Scientist: The surface this minibinder covers is a helix rich in leucine and alanine, with arginines along one edge and a proline-rich loop nearby. It belongs to RNA 2',3'-cyclic phosphodiesterase from Thauera.

The target sequence is: MCGGKAPPDDHEHLRVFFALWPDAATANRLHALARALQLLCGGRVMRRDTLHLTLAFLGEVPTVALESVLRLGRQIRGEAFALTVDVAGSWHGNRVVWAAPSTPPGALQALAAQLCTGVRNAGLALDERAFNPHVTLLRKAHDAPPAGPVAPVHWQVASFALMASERTAQGASYRTLARWRLHQ

The starting binder, our first template, is: MTEKELFFLYVYMKSSLFERLDAARKALAETGSDAFAEEAKELEKEIAELKDEYFKLKRELEAQ

The two are predicted to dock like this:
């Protein structure tokens, strides 16, 4: 008998997003910046292996729709680029301290736009807020000033990824579902 | 110097020291050399001294 089924449990959905995930050297430099900020404004330093720049957040996606999301990633035509992360700042409303590029590369903006358009065209939910590229460095911070310059972190971007996230007792856990190279 | 300028100056100095501390700790793990352990301890002391100096100067700026 069909009908009257309970909603799927968490194992029938994945919380997914497209992101840039830094190499070890870049992650180390972002983490050093995070520790320097934390000494002055408090908060919790994000783990080195969780540092990333989100391109498009889809939220809870049914597992049956995952092939459509993977197909979207395969269809992306984007250029590799150098990303210079050279500003840090804060959002007092959610107590986040972040780092960001003061001049986002056109290739980054194009990549995020392609992903946003593709997710919408696939009929999937998407956070509709404007693309605001950043890397979260601290949560639960206090007394951080408005955005200002920091020593640049140079990040050579050659790929992007589809990630799944999960809350655990130790905080957020991330798993790479797929990764695609960008063209040279 | 404004409070914002002071903040980001000290962030710059501390982030440089944390990068050096990470390097010293990695070298210590790879070699076991007491020289790198001593370097790491000195860097930790410098980081703490810069933190104290920042808050002293911040209070002085606020008093103006």

Colleague: Every structure and binding effect here is computed, not measured. Each variant is compared with the template, meaning the best design so far.

Scientist: What happens with F to Y at position 18 and D to W at position 22, in the binder's first helix?

Colleague: The pair is predicted to weaken binding greatly. In the template, F18 lies against the target's A32, R35, A36 and L39, and D22 forms a salt bridge with that same arginine. The variant cannot be placed reliably, so neither replacement can be singled out.

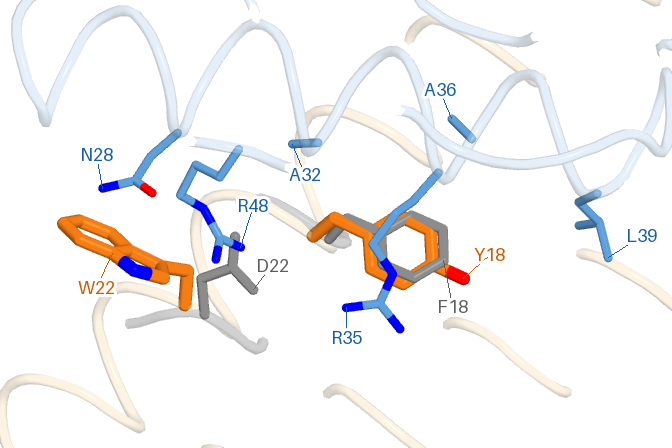
F to Y at position 18 and D to W at position 22, with old side chains gray, new ones orange, and target residues, including A32, R35 and L39, blue. Each close-up shows one of several predicted models, with close polar atoms joined by dashes; the text counts only contacts that most of the models share.

Scientist: And F to L at position 8?

Colleague: That is predicted to diminish binding sharply. F8, also in the first helix, rests against the target's A88 and loop residues P145, A147, G148 and V150. Leucine gives no dependable model, which suggests that being hydrophobic is not enough.

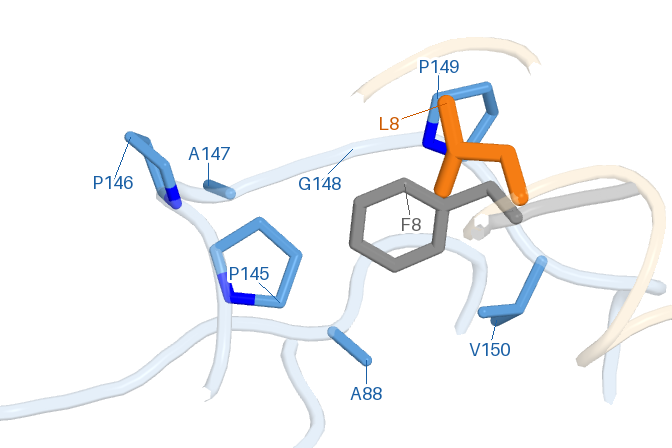
F to L at position 8, overlaid on the template's pose, near target A88 and P145 to V150.

Scientist: What about F to N at position 8?

Colleague: It is predicted to weaken binding severely. Its placement is uncertain, but a small polar amide probably substitutes poorly for a ring on this nonpolar patch.

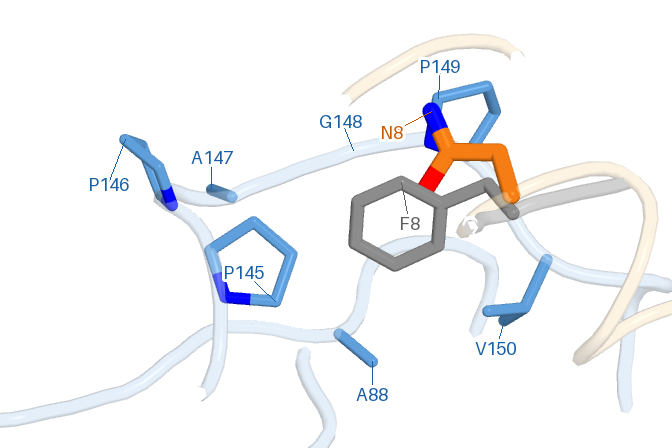
F to N at position 8, overlaid on the template's pose, beside target A88, G148 and V150.

Scientist: F to Q at position 8, with E to D at position 49?

Colleague: Together they are predicted to diminish binding greatly, and no clear arrangement emerges. E49, in the binder's second helix, has no lasting target contact, so the missing ring is the likelier cause.

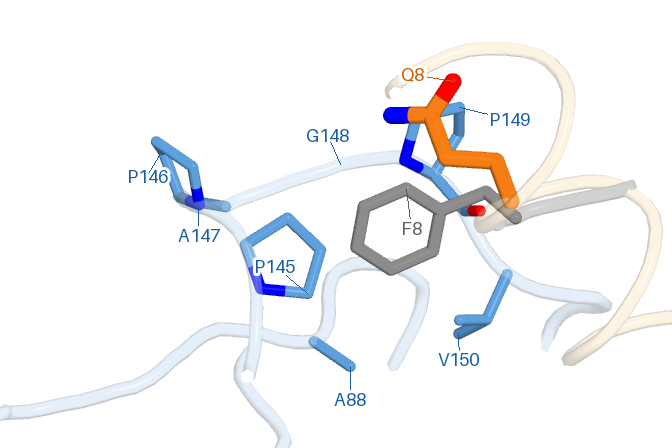
F to Q at position 8, overlaid on the template's pose, near target A88, P145 and V150.

Scientist: Suppose F to Q at position 8 comes with S to A at position 15.

Colleague: This too is predicted to weaken binding sharply. The template's S15 touches target L33, but without a trustworthy model, alanine's part is unclear.

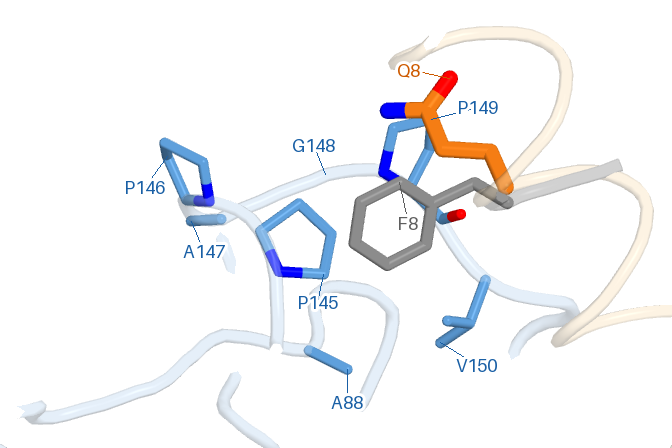
F to Q at position 8, overlaid on the template's pose, beside target A88, A147 and G148.

Scientist: How about K to S at position 4 and F to S at position 18?

Colleague: They are predicted to diminish binding steeply. Binder K4 hydrogen-bonds to the backbone of target A147, while F18 covers the target helix. Serine may be too short for either job, though the variant's contacts are unresolved.

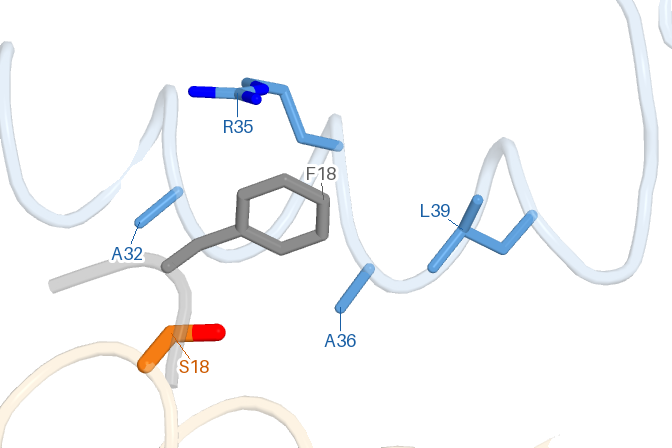
F to S at position 18, with target A32, R35, A36 and L39.

Scientist: What does F to Q at position 8 do alone?

Colleague: By itself it is predicted to weaken binding greatly, again with no reliable placement. Losing the ring against the target loop could therefore account for both earlier glutamine variants.

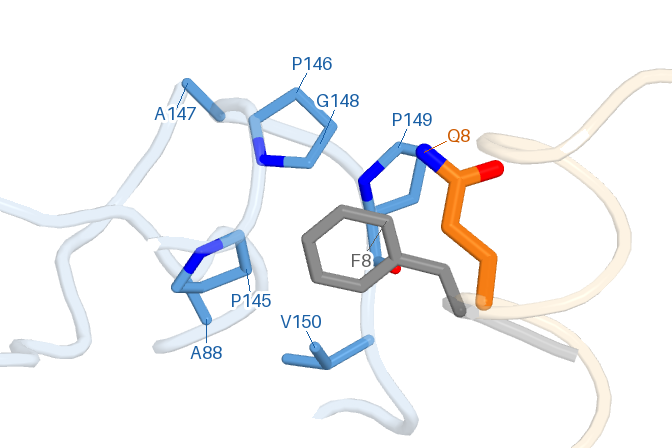
F to Q at position 8, with target A88 and P145 to V150.

Scientist: And F to I at both positions 7 and 8?

Colleague: That variant is predicted to diminish binding severely. Binder F7 spans target L37, L40 and P145, linking helix and loop. Both rings go at once and the complex is uncertain, so F7's share is unknown.

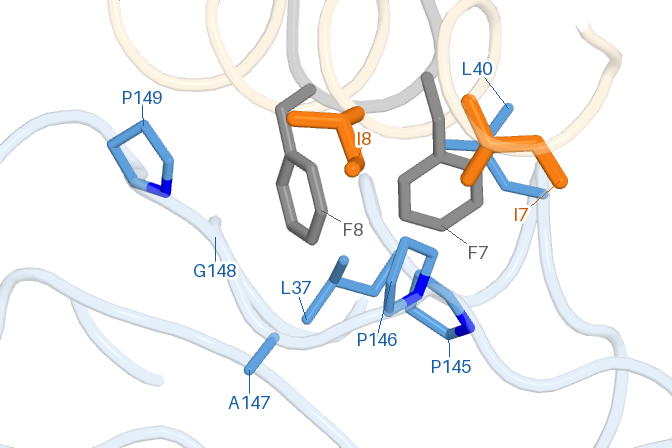
F to I at positions 7 and 8, with target L37, L40 and P145 to P149.

Scientist: F to I at position 8 only?

Colleague: It is still predicted to weaken binding sharply. There is no convincing model, but isoleucine, like leucine, presumably lacks the flat face that suits the target loop.

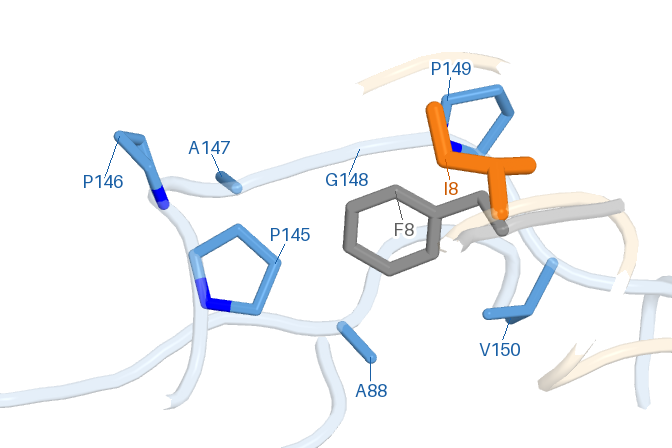
F to I at position 8, overlaid on the template's pose, near target A88, G148 and V150.

Scientist: What about D to Y at position 22?

Colleague: This replacement is predicted to diminish binding, though less drastically. Tyrosine reaches target N28 and R48 but gives up the salt bridge to R35. The new contacts apparently do not repay the lost charge pairing.

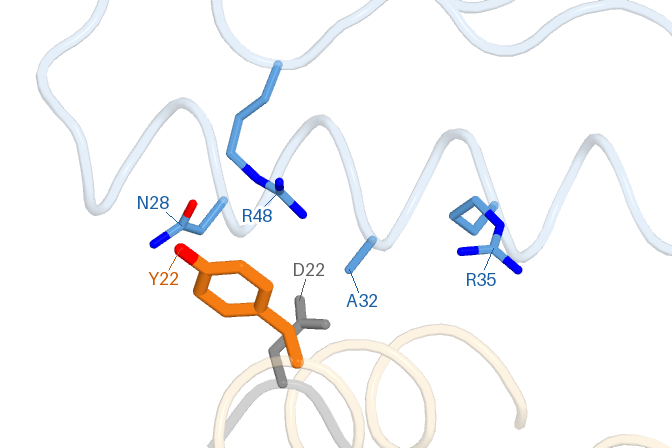
D to Y at position 22, with target N28, A32, R35 and R48.

Scientist: And Y to N at position 12?

Colleague: It is predicted to strengthen binding, and becomes the template. Tyrosine only leans on target A151, whereas asparagine touches V150 and A151 and hydrogen-bonds to the A151 backbone. A short amide seems well suited to this loop's backbone. Elsewhere, binder S15 trades its packing against target L33 for a backbone hydrogen bond, binder K51 meets target L39, and binder F8 loses touch with target A88.

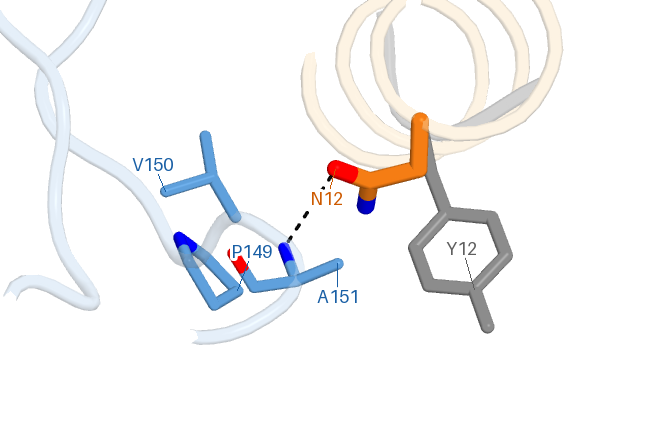
Y to N at position 12, with target P149, V150 and A151.

Scientist: From there, N to E at position 12 with D to A at position 22?

Colleague: The combination is predicted to weaken binding greatly. It removes both the amide bonded to target A151 and the charge paired with target R35. With no dependable structure, either loss could be responsible.

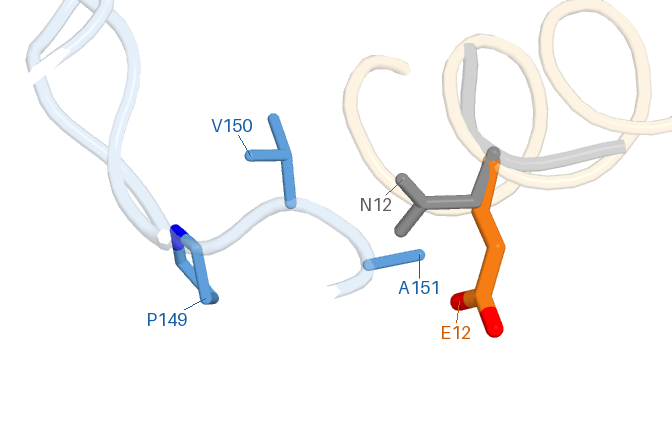
N to E at position 12, with target P149, V150 and A151.

Scientist: What of E to L at position 3 and S to A at position 16?

Colleague: These are predicted to boost binding, and both join the template. Neither position touches the target consistently, before or after, so contacts do not explain the gain. Alanine may stabilize the first helix, but neither replacement is tested alone.

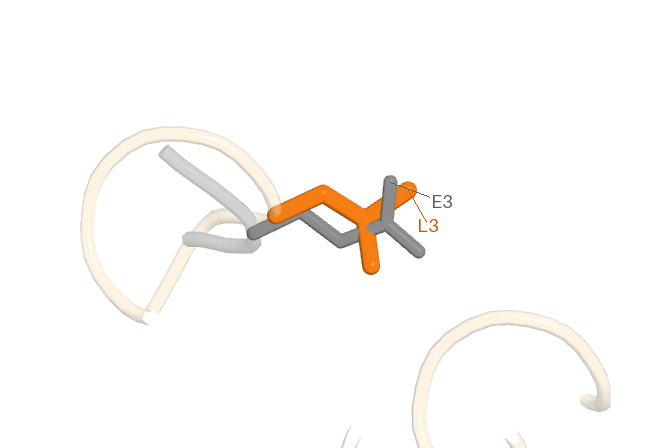
E to L at position 3, with no target residue close enough to draw.

Scientist: F to L at position 8, plus V to I at position 11?

Colleague: That is predicted to diminish binding sharply, leaving the placement uncertain. In this template, F8 contacts target A88 and much of the loop, and V11 touches target L37. Leucine at position 8 was already costly alone, so this says little about isoleucine.

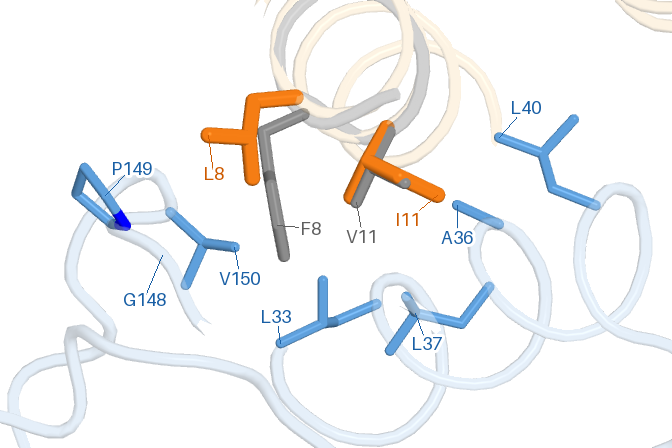
F to L at position 8 and V to I at position 11, with target L33, L37, L40 and V150.

Scientist: How does K to I at position 14 fare?

Colleague: It is predicted to strengthen binding and is carried forward. Lysine lies against target A36 and L39. Isoleucine keeps only A36, while binder V11 gains target L40. An uncharged side chain probably suits this greasy stretch better.

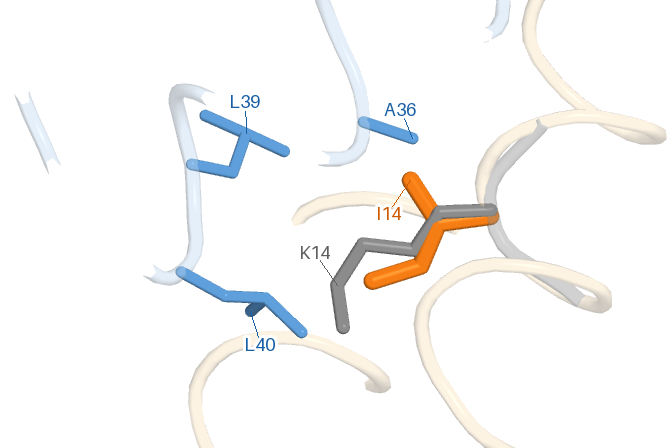
K to I at position 14, with target A36, L39 and L40.

Scientist: And F to Y at position 8 with D to F at position 22?

Colleague: Binding is predicted to stay about the same, so the template stands. Tyrosine keeps the ring's contacts and adds hydrogen bonds to the backbones of target A88 and P146. F22 exchanges the salt bridge for contact with target H31 and A32, and target L40 meets binder I14 instead of V11. A gain at position 8 might offset a loss at 22, but the two are not separated.

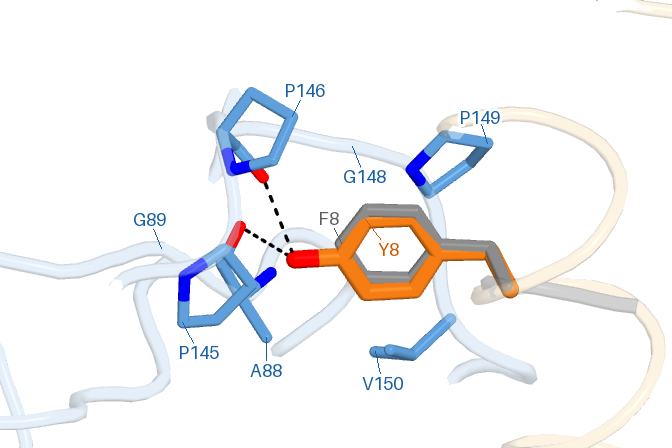
F to Y at position 8, with target A88, P146, G148 and V150.

Scientist: Which design is best overall?

Colleague: The one with E to L at position 3, Y to N at position 12, K to I at position 14 and S to A at position 16. Together these are predicted to boost binding greatly over the start, with a confidently modelled interface.

Its sequence is: MTLKELFFLYVNMISALFERLDAARKALAETGSDAFAEEAKELEKEIAELKDEYFKLKRELEAQ

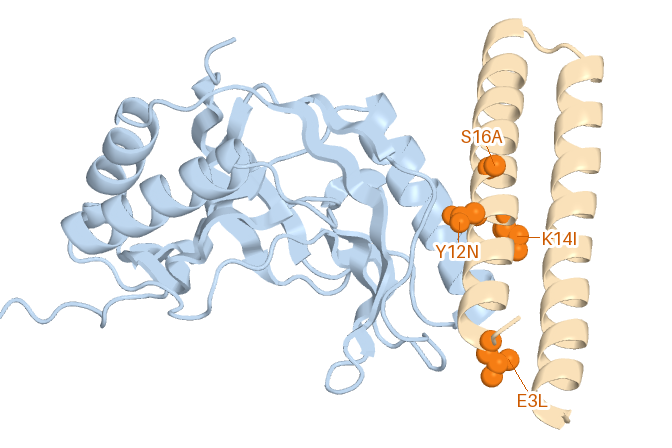
The whole final complex, with the target pale blue, the binder pale orange, and side chains that differ from the start as orange spheres.

Scientist: So what does this target want from a binder?

Colleague: Against the target loop, the predictions favor an aromatic ring at binder position 8 and a short amide at 12, which in the final model hydrogen-bonds to the backbones of target P149 and A151. Along the target helix, they favor a nonpolar residue at binder position 14 and an acid at 22 to pair with target R35. Binder F7, V11, F18, Y54 and F55 complete the hydrophobic face, though none is tested alone. The predictions argue against aliphatic or amide side chains at position 8, and against giving up the salt bridge merely to add bulk.